Side-chain changes in a minibinder against UPF0398 protein LCK_00599

The binder covered a broad surface of UPF0398 protein LCK_00599 from Leuconostoc citreum, spanning helices, loops and strands where aromatic side chains lay among polar and charged ones.

Target sequence: MSRLWITGYRSYEIGTFGDKDPKILVMKYAIKQLVRQQLENGLEWVLTGGQLGVEQWTIEVVLALKKDWPMLKVAMMLPFEDFGSQWQPNSQSKLQVLKQGVDFVDSVSHATYQGPGQLQNYQAFMLNHTDAALLFYDPEFEGKAKYDYKIIQQHQRKTPYPLTLIDMDQLQDYATTYSEQQAENDFFE

Starting binder, 64 residues: MILNYRGYPSPEAFREAVRAGDPQALDAKHDPSSDLEHEPSGEALRRAEEQNREALRKLEELLR

In silico complex, binder last:
Amino acid sequence: MSRLWITGYRSYEIGTFGDKDPKILVMKYAIKQLVRQQLENGLEWVLTGGQLGVEQWTIEVVLALKKDWPMLKVAMMLPFEDFGSQWQPNSQSKLQVLKQGVDFVDSVSHATYQGPGQLQNYQAFMLNHTDAALLFYDPEFEGKAKYDYKIIQQHQRKTPYPLTLIDMDQLQDYATTYSEQQAENDFFE
Amino acid sequence: MILNYRGYPSPEAFREAVRAGDPQALDAKHDPSSDLEHEPSGEALRRAEEQNREALRKLEELLR
Repeated sequence: MSRLWITGYRSYEIGTFGDKDPKILVMKYAIKQLVRQQLENGLEWVLTGGQLGVEQWTIEVVLALKKDWPMLKVAMMLPFEDFGSQWQPNSQSKLQVLKQGVDFVDSVSHATYQGPGQLQNYQAFMLNHTDAALLFYDPEFEGKAKYDYKIIQQHQRKTPYPLTLIDMDQLQDYATTYSEQQAENDFFE
Repeated sequence: MILNYRGYPSPEAFREAVRAGDPQALDAKHDPSSDLEHEPSGEALRRAEEQNREALRKLEELLR
């Protein structure tokens, strides 16, 4: 796969406390391992949005990976022009910093928010410009990514579109592996 | 790792956090994704598609 759509839970859905929250560290570790696996399979572009949580964490991970994989690119696609404009100041600042770091950024709709038509159009745009998706979502623990899960499943009925779905059990496996890796690093240091 | 009502014990706890001015809850309040519960009209979809032409042109040029 050369173009991967990555999305999932918002940070507020996971209850995170600061940038060093263990849940964020595990999530970024999982994103990093999964992206590295796809780099070995010809990944060229990660496409994501600007949402708080998995989407922004993905951009952070990809920007770090580019140091060792300079051919890896990341696009931040926003659903509408005023995306994030009503967020708290720190969240707005974080979004602006990420915009400066990505290889491409634009809003899919060149208009301010007008309704769900723009959101559905955004989902179609993302599906039509990627070969596969990586989705951090568990149907047993509903969040806003349920709408992406639904539209991806509808798309899969029409055409082959691989979906890697990372649920809570798989996140727990990543948490365990992350903890074991940290223990090994401490031992050898 | 604990995931429940968007990181809160219940929908009521989320609403209380919004009323209390919790920054995370305030940002969550401005997530329009739940508007997708309502199917957009054909006219709204066509309008949105017309609005994406410039992004489509730029991205497709980059992805070549």

All structures and binding effects were computed rather than measured. Each mutant was made from, and compared with, the best design so far, called the template.

The first mutant changed S to Q at position 41 and was predicted to bind more weakly. Neither side chain at this loop position held a steady target contact. Neighboring binder P40 lost its packing against target P116 and G117, so the cost may have been indirect, although contacts also formed elsewhere. The starting design remained the template.

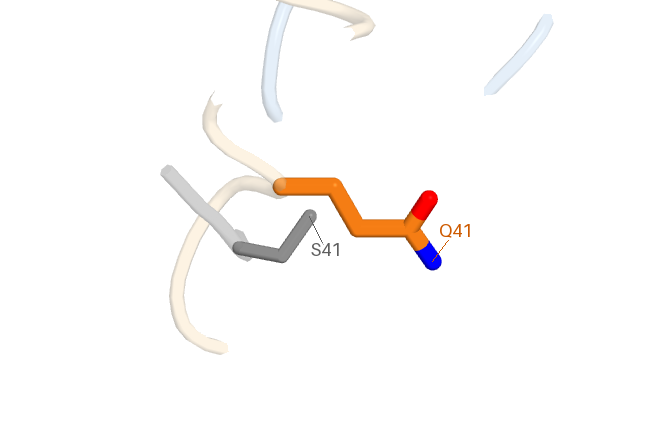
S to Q at position 41, with the old side chain gray and the new one orange; target residues, blue in close-ups, were too distant to draw. Only one of the repeated predictions is pictured each time, with dashes for its possible hydrogen bonds; the discussion ignores those that don't recur across predictions.

The binder carrying D to E at position 35 matched the template in predicted binding. In helix 3, both acids hydrogen-bonded to target Y113 and lay against target P116. The longer glutamate also packed against Y113, without evident benefit, and was not kept.

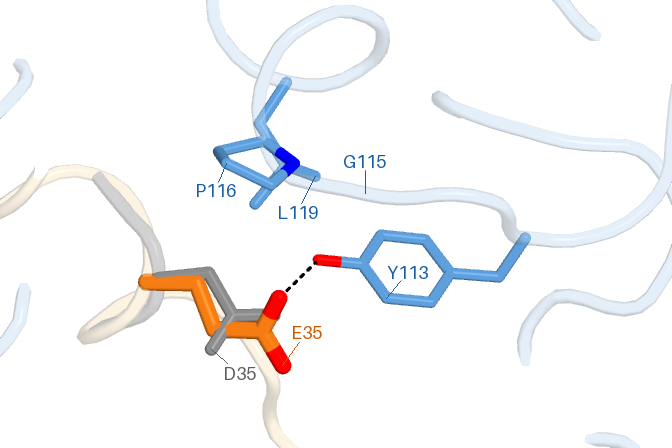
D to E at position 35, with target Y113, G115, P116 and L119.

With Q to L at position 24 and L to R at position 62, the modelled interface was likely as good as the template's. In helix 2, leucine rested on target Y12 as glutamine had. In helix 4, arginine kept contact with target F104 but exchanged packing on target W45 for a hydrogen bond to the target D103 backbone. Neither change was retained.

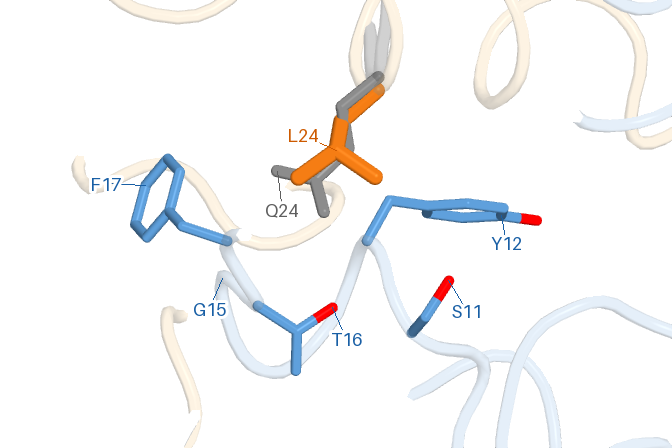
Q to L at position 24, with target S11, Y12, G15, T16 and F17.

Overall, the mutant combining D to E at position 35 with L to S at position 56 was predicted to bind no differently. Binder E35 again met target Y113 and P116. In helix 4, serine only grazed target F125 and H129, where leucine had packed, suggesting that bulk there was dispensable. The template stayed the same.

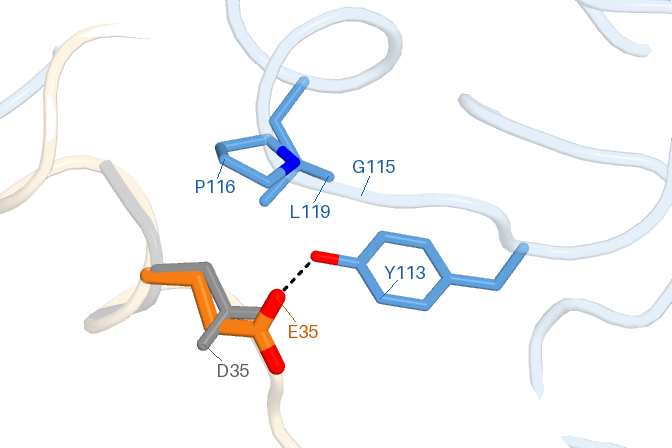
D to E at position 35, beside target Y113, G115, P116 and L119.

A binder with L to S at position 3 and Y to W at position 8 slightly outperformed the template in predicted binding. Both positions lay in the N-terminal loop. Serine gave up leucine's contacts with target Y9, I14, F141 and M168, while tryptophan reached target Y12 from a position where tyrosine had no steady partner. The larger aromatic ring may have offset the lost packing, but the changes were not tested separately here. This mutant became the template.

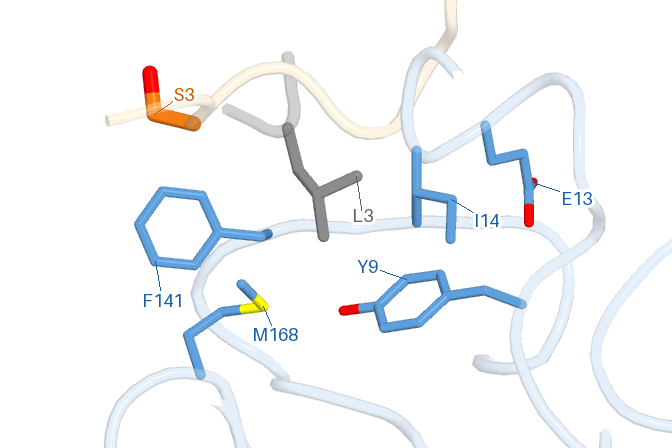
L to S at position 3, with target Y9, E13, I14, F141 and M168.

For Y to M at position 5, computed binding was likely equal to the template's. Tyrosine had lacked a lasting contact, whereas methionine lay against target K23, V26, M27, L171, Q172 and A175, and its backbone hydrogen-bonded to Q172. Losses elsewhere, including binder W8 on target Y12, may have cancelled this largely hydrophobic gain. The change was dropped.

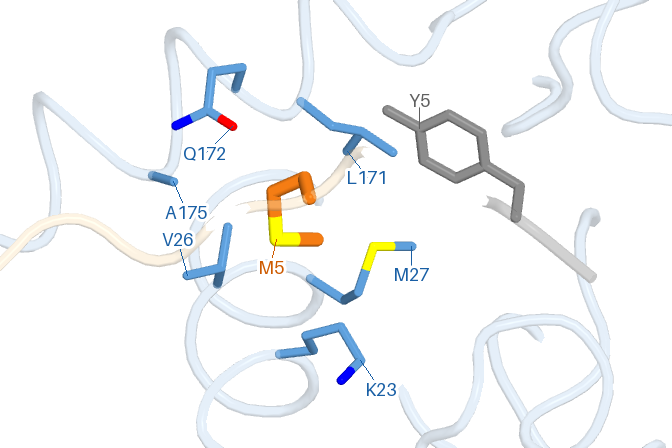
Y to M at position 5, with the old binder overlaid on the new pose beside target K23, V26, M27, L171, Q172 and A175.

Changing M to D at position 1 was predicted to weaken binding slightly. Neither terminal residue engaged the target steadily, so direct contacts did not explain the result. The loop shifted, with binder I2 gaining target P22, V26 and A175 while binder W8 left target Y12. The template was unchanged.

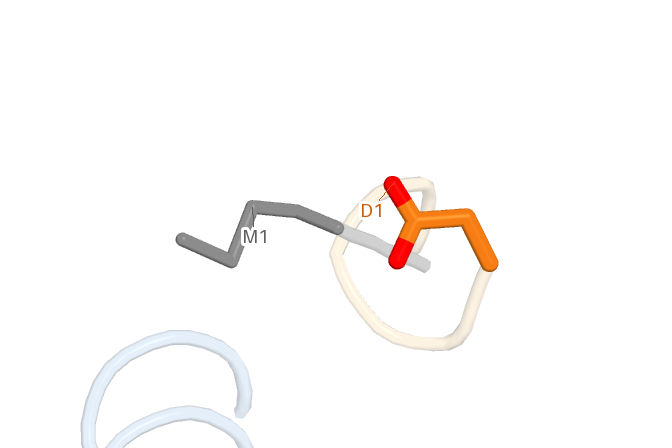
M to D at position 1, with the old binder overlaid on the new pose and no target residue near enough to draw.

The mutant carrying L to S at position 56 and L to A at position 62 surpassed the template in predicted binding. Serine now hydrogen-bonded to target H129, replacing leucine's packing, and alanine kept target F104 but lost W45. Nearby, binder A55 gained target F125, and binder E60 formed a salt bridge with target R3. Smaller side chains may have let helix 4 settle differently. Neither change could be credited alone, and the same serine had earlier been part of a neutral pair. Both were carried forward.

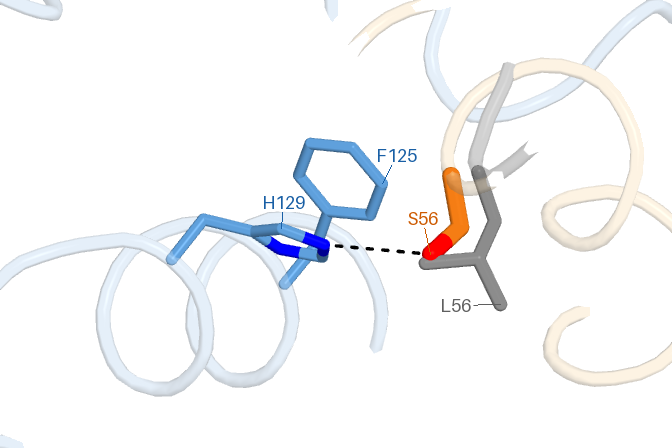
L to S at position 56, with target F125 and H129.

With S to Q at position 41 and K to N at position 58, the predicted interface was about as favorable as the template's. Glutamine only brushed target Q120, I151 and Q154, and binder P40 again lost packing. In helix 4, asparagine replaced lysine's salt bridge to target D106 with a hydrogen bond and lost target F104. The contacts did not explain why this pair was tolerated when glutamine alone had been costly on the starting design. Neither change was adopted.

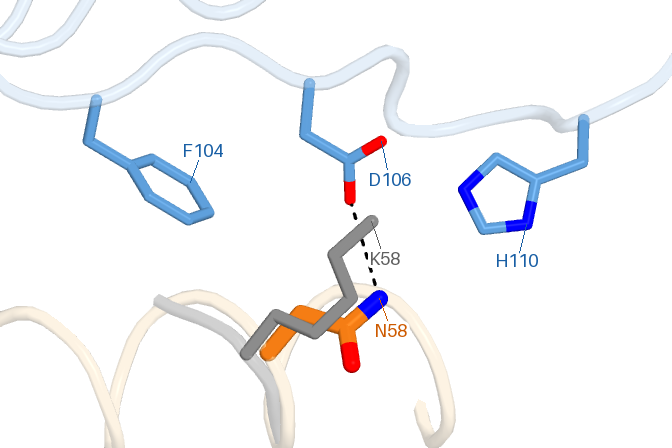
K to N at position 58, with target F104, D106 and H110.

All told, D to E at position 35 with E to A at position 39 made no clear difference to predicted binding. Binder E35 preserved the hydrogen bond to target Y113, and loop position 39 had no stable target partner with either side chain. Binder E37 lost its salt bridge to target K146 without an evident net penalty. The template stood.

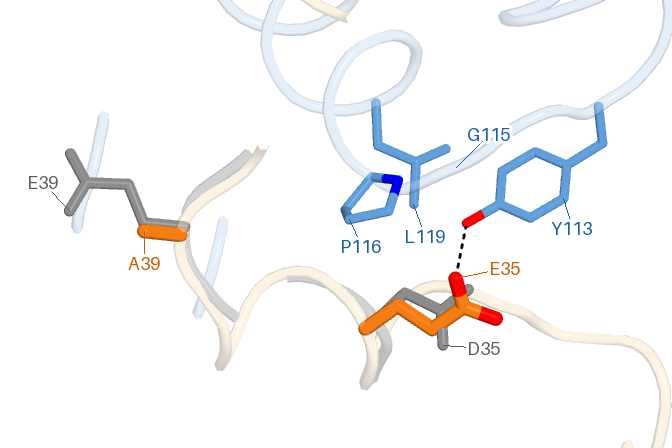
D to E at position 35 and E to A at position 39, with target Y113, G115, P116 and L119.

A mutant bearing only D to E at position 35 equalled the current template in modelled binding and was not kept. Its glutamate again engaged target Y113 and P116, suggesting that either acid could place a carboxylate within reach of the tyrosine.

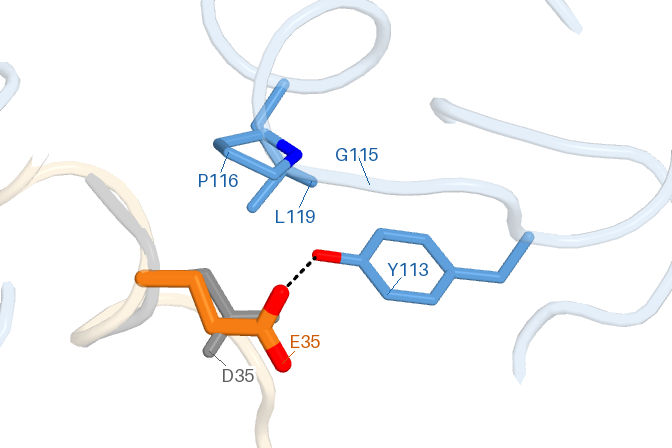
D to E at position 35, near target Y113, G115, P116 and L119.

For Y to V at position 5, the computed interface was likely better than the template's. Tyrosine had by now contacted target M168. Valine kept that contact, added target L171 and Q172, and hydrogen-bonded to Q172 through its backbone. Binder R6 gained a salt bridge to target D169, and binder W8 reached target K23. Since methionine had packed widely without benefit on an earlier template, valine's advantage may have lain in leaving room for its neighbors. This mutant became the template.

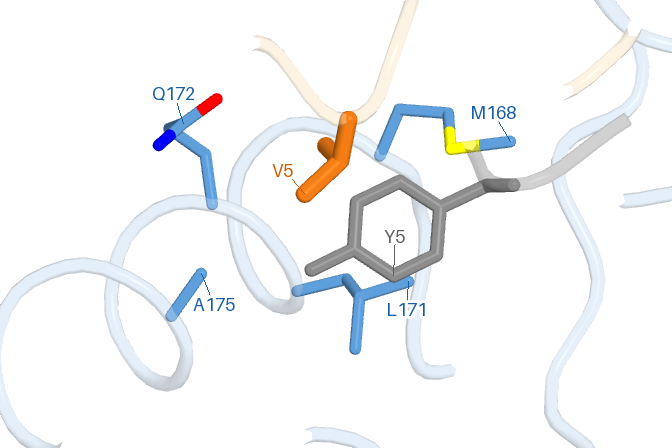
Y to V at position 5, with the old binder overlaid on the new pose beside target M168, L171, Q172 and A175.

Changing W to Y at position 8 gave a mutant expected to bind more weakly. Tryptophan had nestled among target I14, K23, V26, M27 and L171, whereas tyrosine found no steady contact, and binder V5 lost its hold on target M168 and L171. The larger, more hydrophobic indole apparently anchored the loop on this mostly nonpolar patch. The template kept its tryptophan.

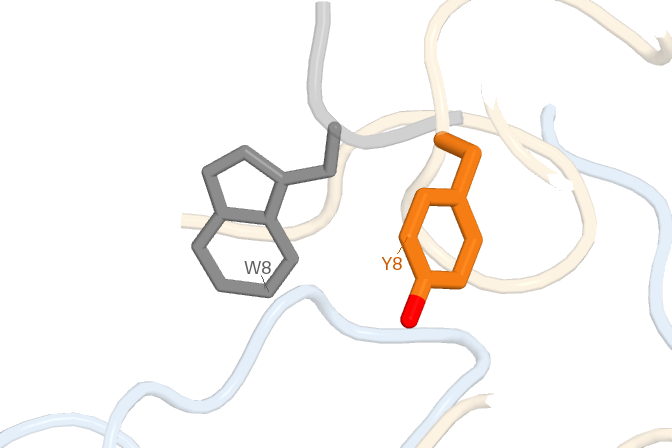
W to Y at position 8, with the old binder overlaid on the new pose and no target residue close enough to draw.

The binder carrying D to L at position 27 fell far below the template in predicted binding. In helix 2, aspartate had packed against target W87 and Q88 and hydrogen-bonded to target S91 and the Q88 backbone. Leucine, whose side chain cannot form such bonds, lay against target Y12 and L52 instead, and binder V5 also shifted. Loss of the polar anchor probably caused the decline, and the change was discarded.

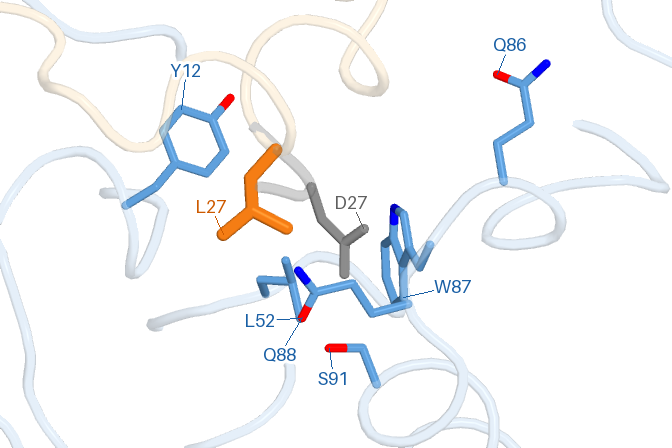
D to L at position 27, with target Y12, L52, Q86, W87, Q88 and S91.

The best design overall was predicted to bind far better than the start, with a confidently modelled interface. It carried L to S at position 3, Y to V at position 5, Y to W at position 8, L to S at position 56 and L to A at position 62.

Final binder: MISNVRGWPSPEAFREAVRAGDPQALDAKHDPSSDLEHEPSGEALRRAEEQNREASRKLEEALR

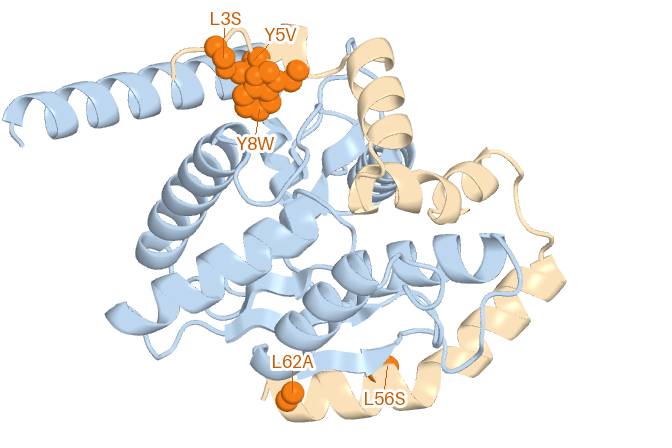
The whole final complex, with the target pale blue, the binder pale orange and side chains differing from the start as orange spheres.

The predictions favored a binder with a hydrophobic N-terminal anchor and a polar center. In the loop, they favored a large indole at position 8 against target I14, V26 and M27, and a compact valine at position 5 against target M168 and L171. In the center, they favored aspartate at position 27, bonded to target Q88 and S91, while either acid served at position 35. Binder D31, L36 and L59 also made extensive contacts but were never varied. Along helix 4, a small hydrogen-bonding residue at position 56 and alanine at position 62 were favored as a pair. The changes to avoid were chiefly leucine at position 27, then tyrosine at position 8 and glutamine introduced alone at position 41, and more mildly aspartate at position 1.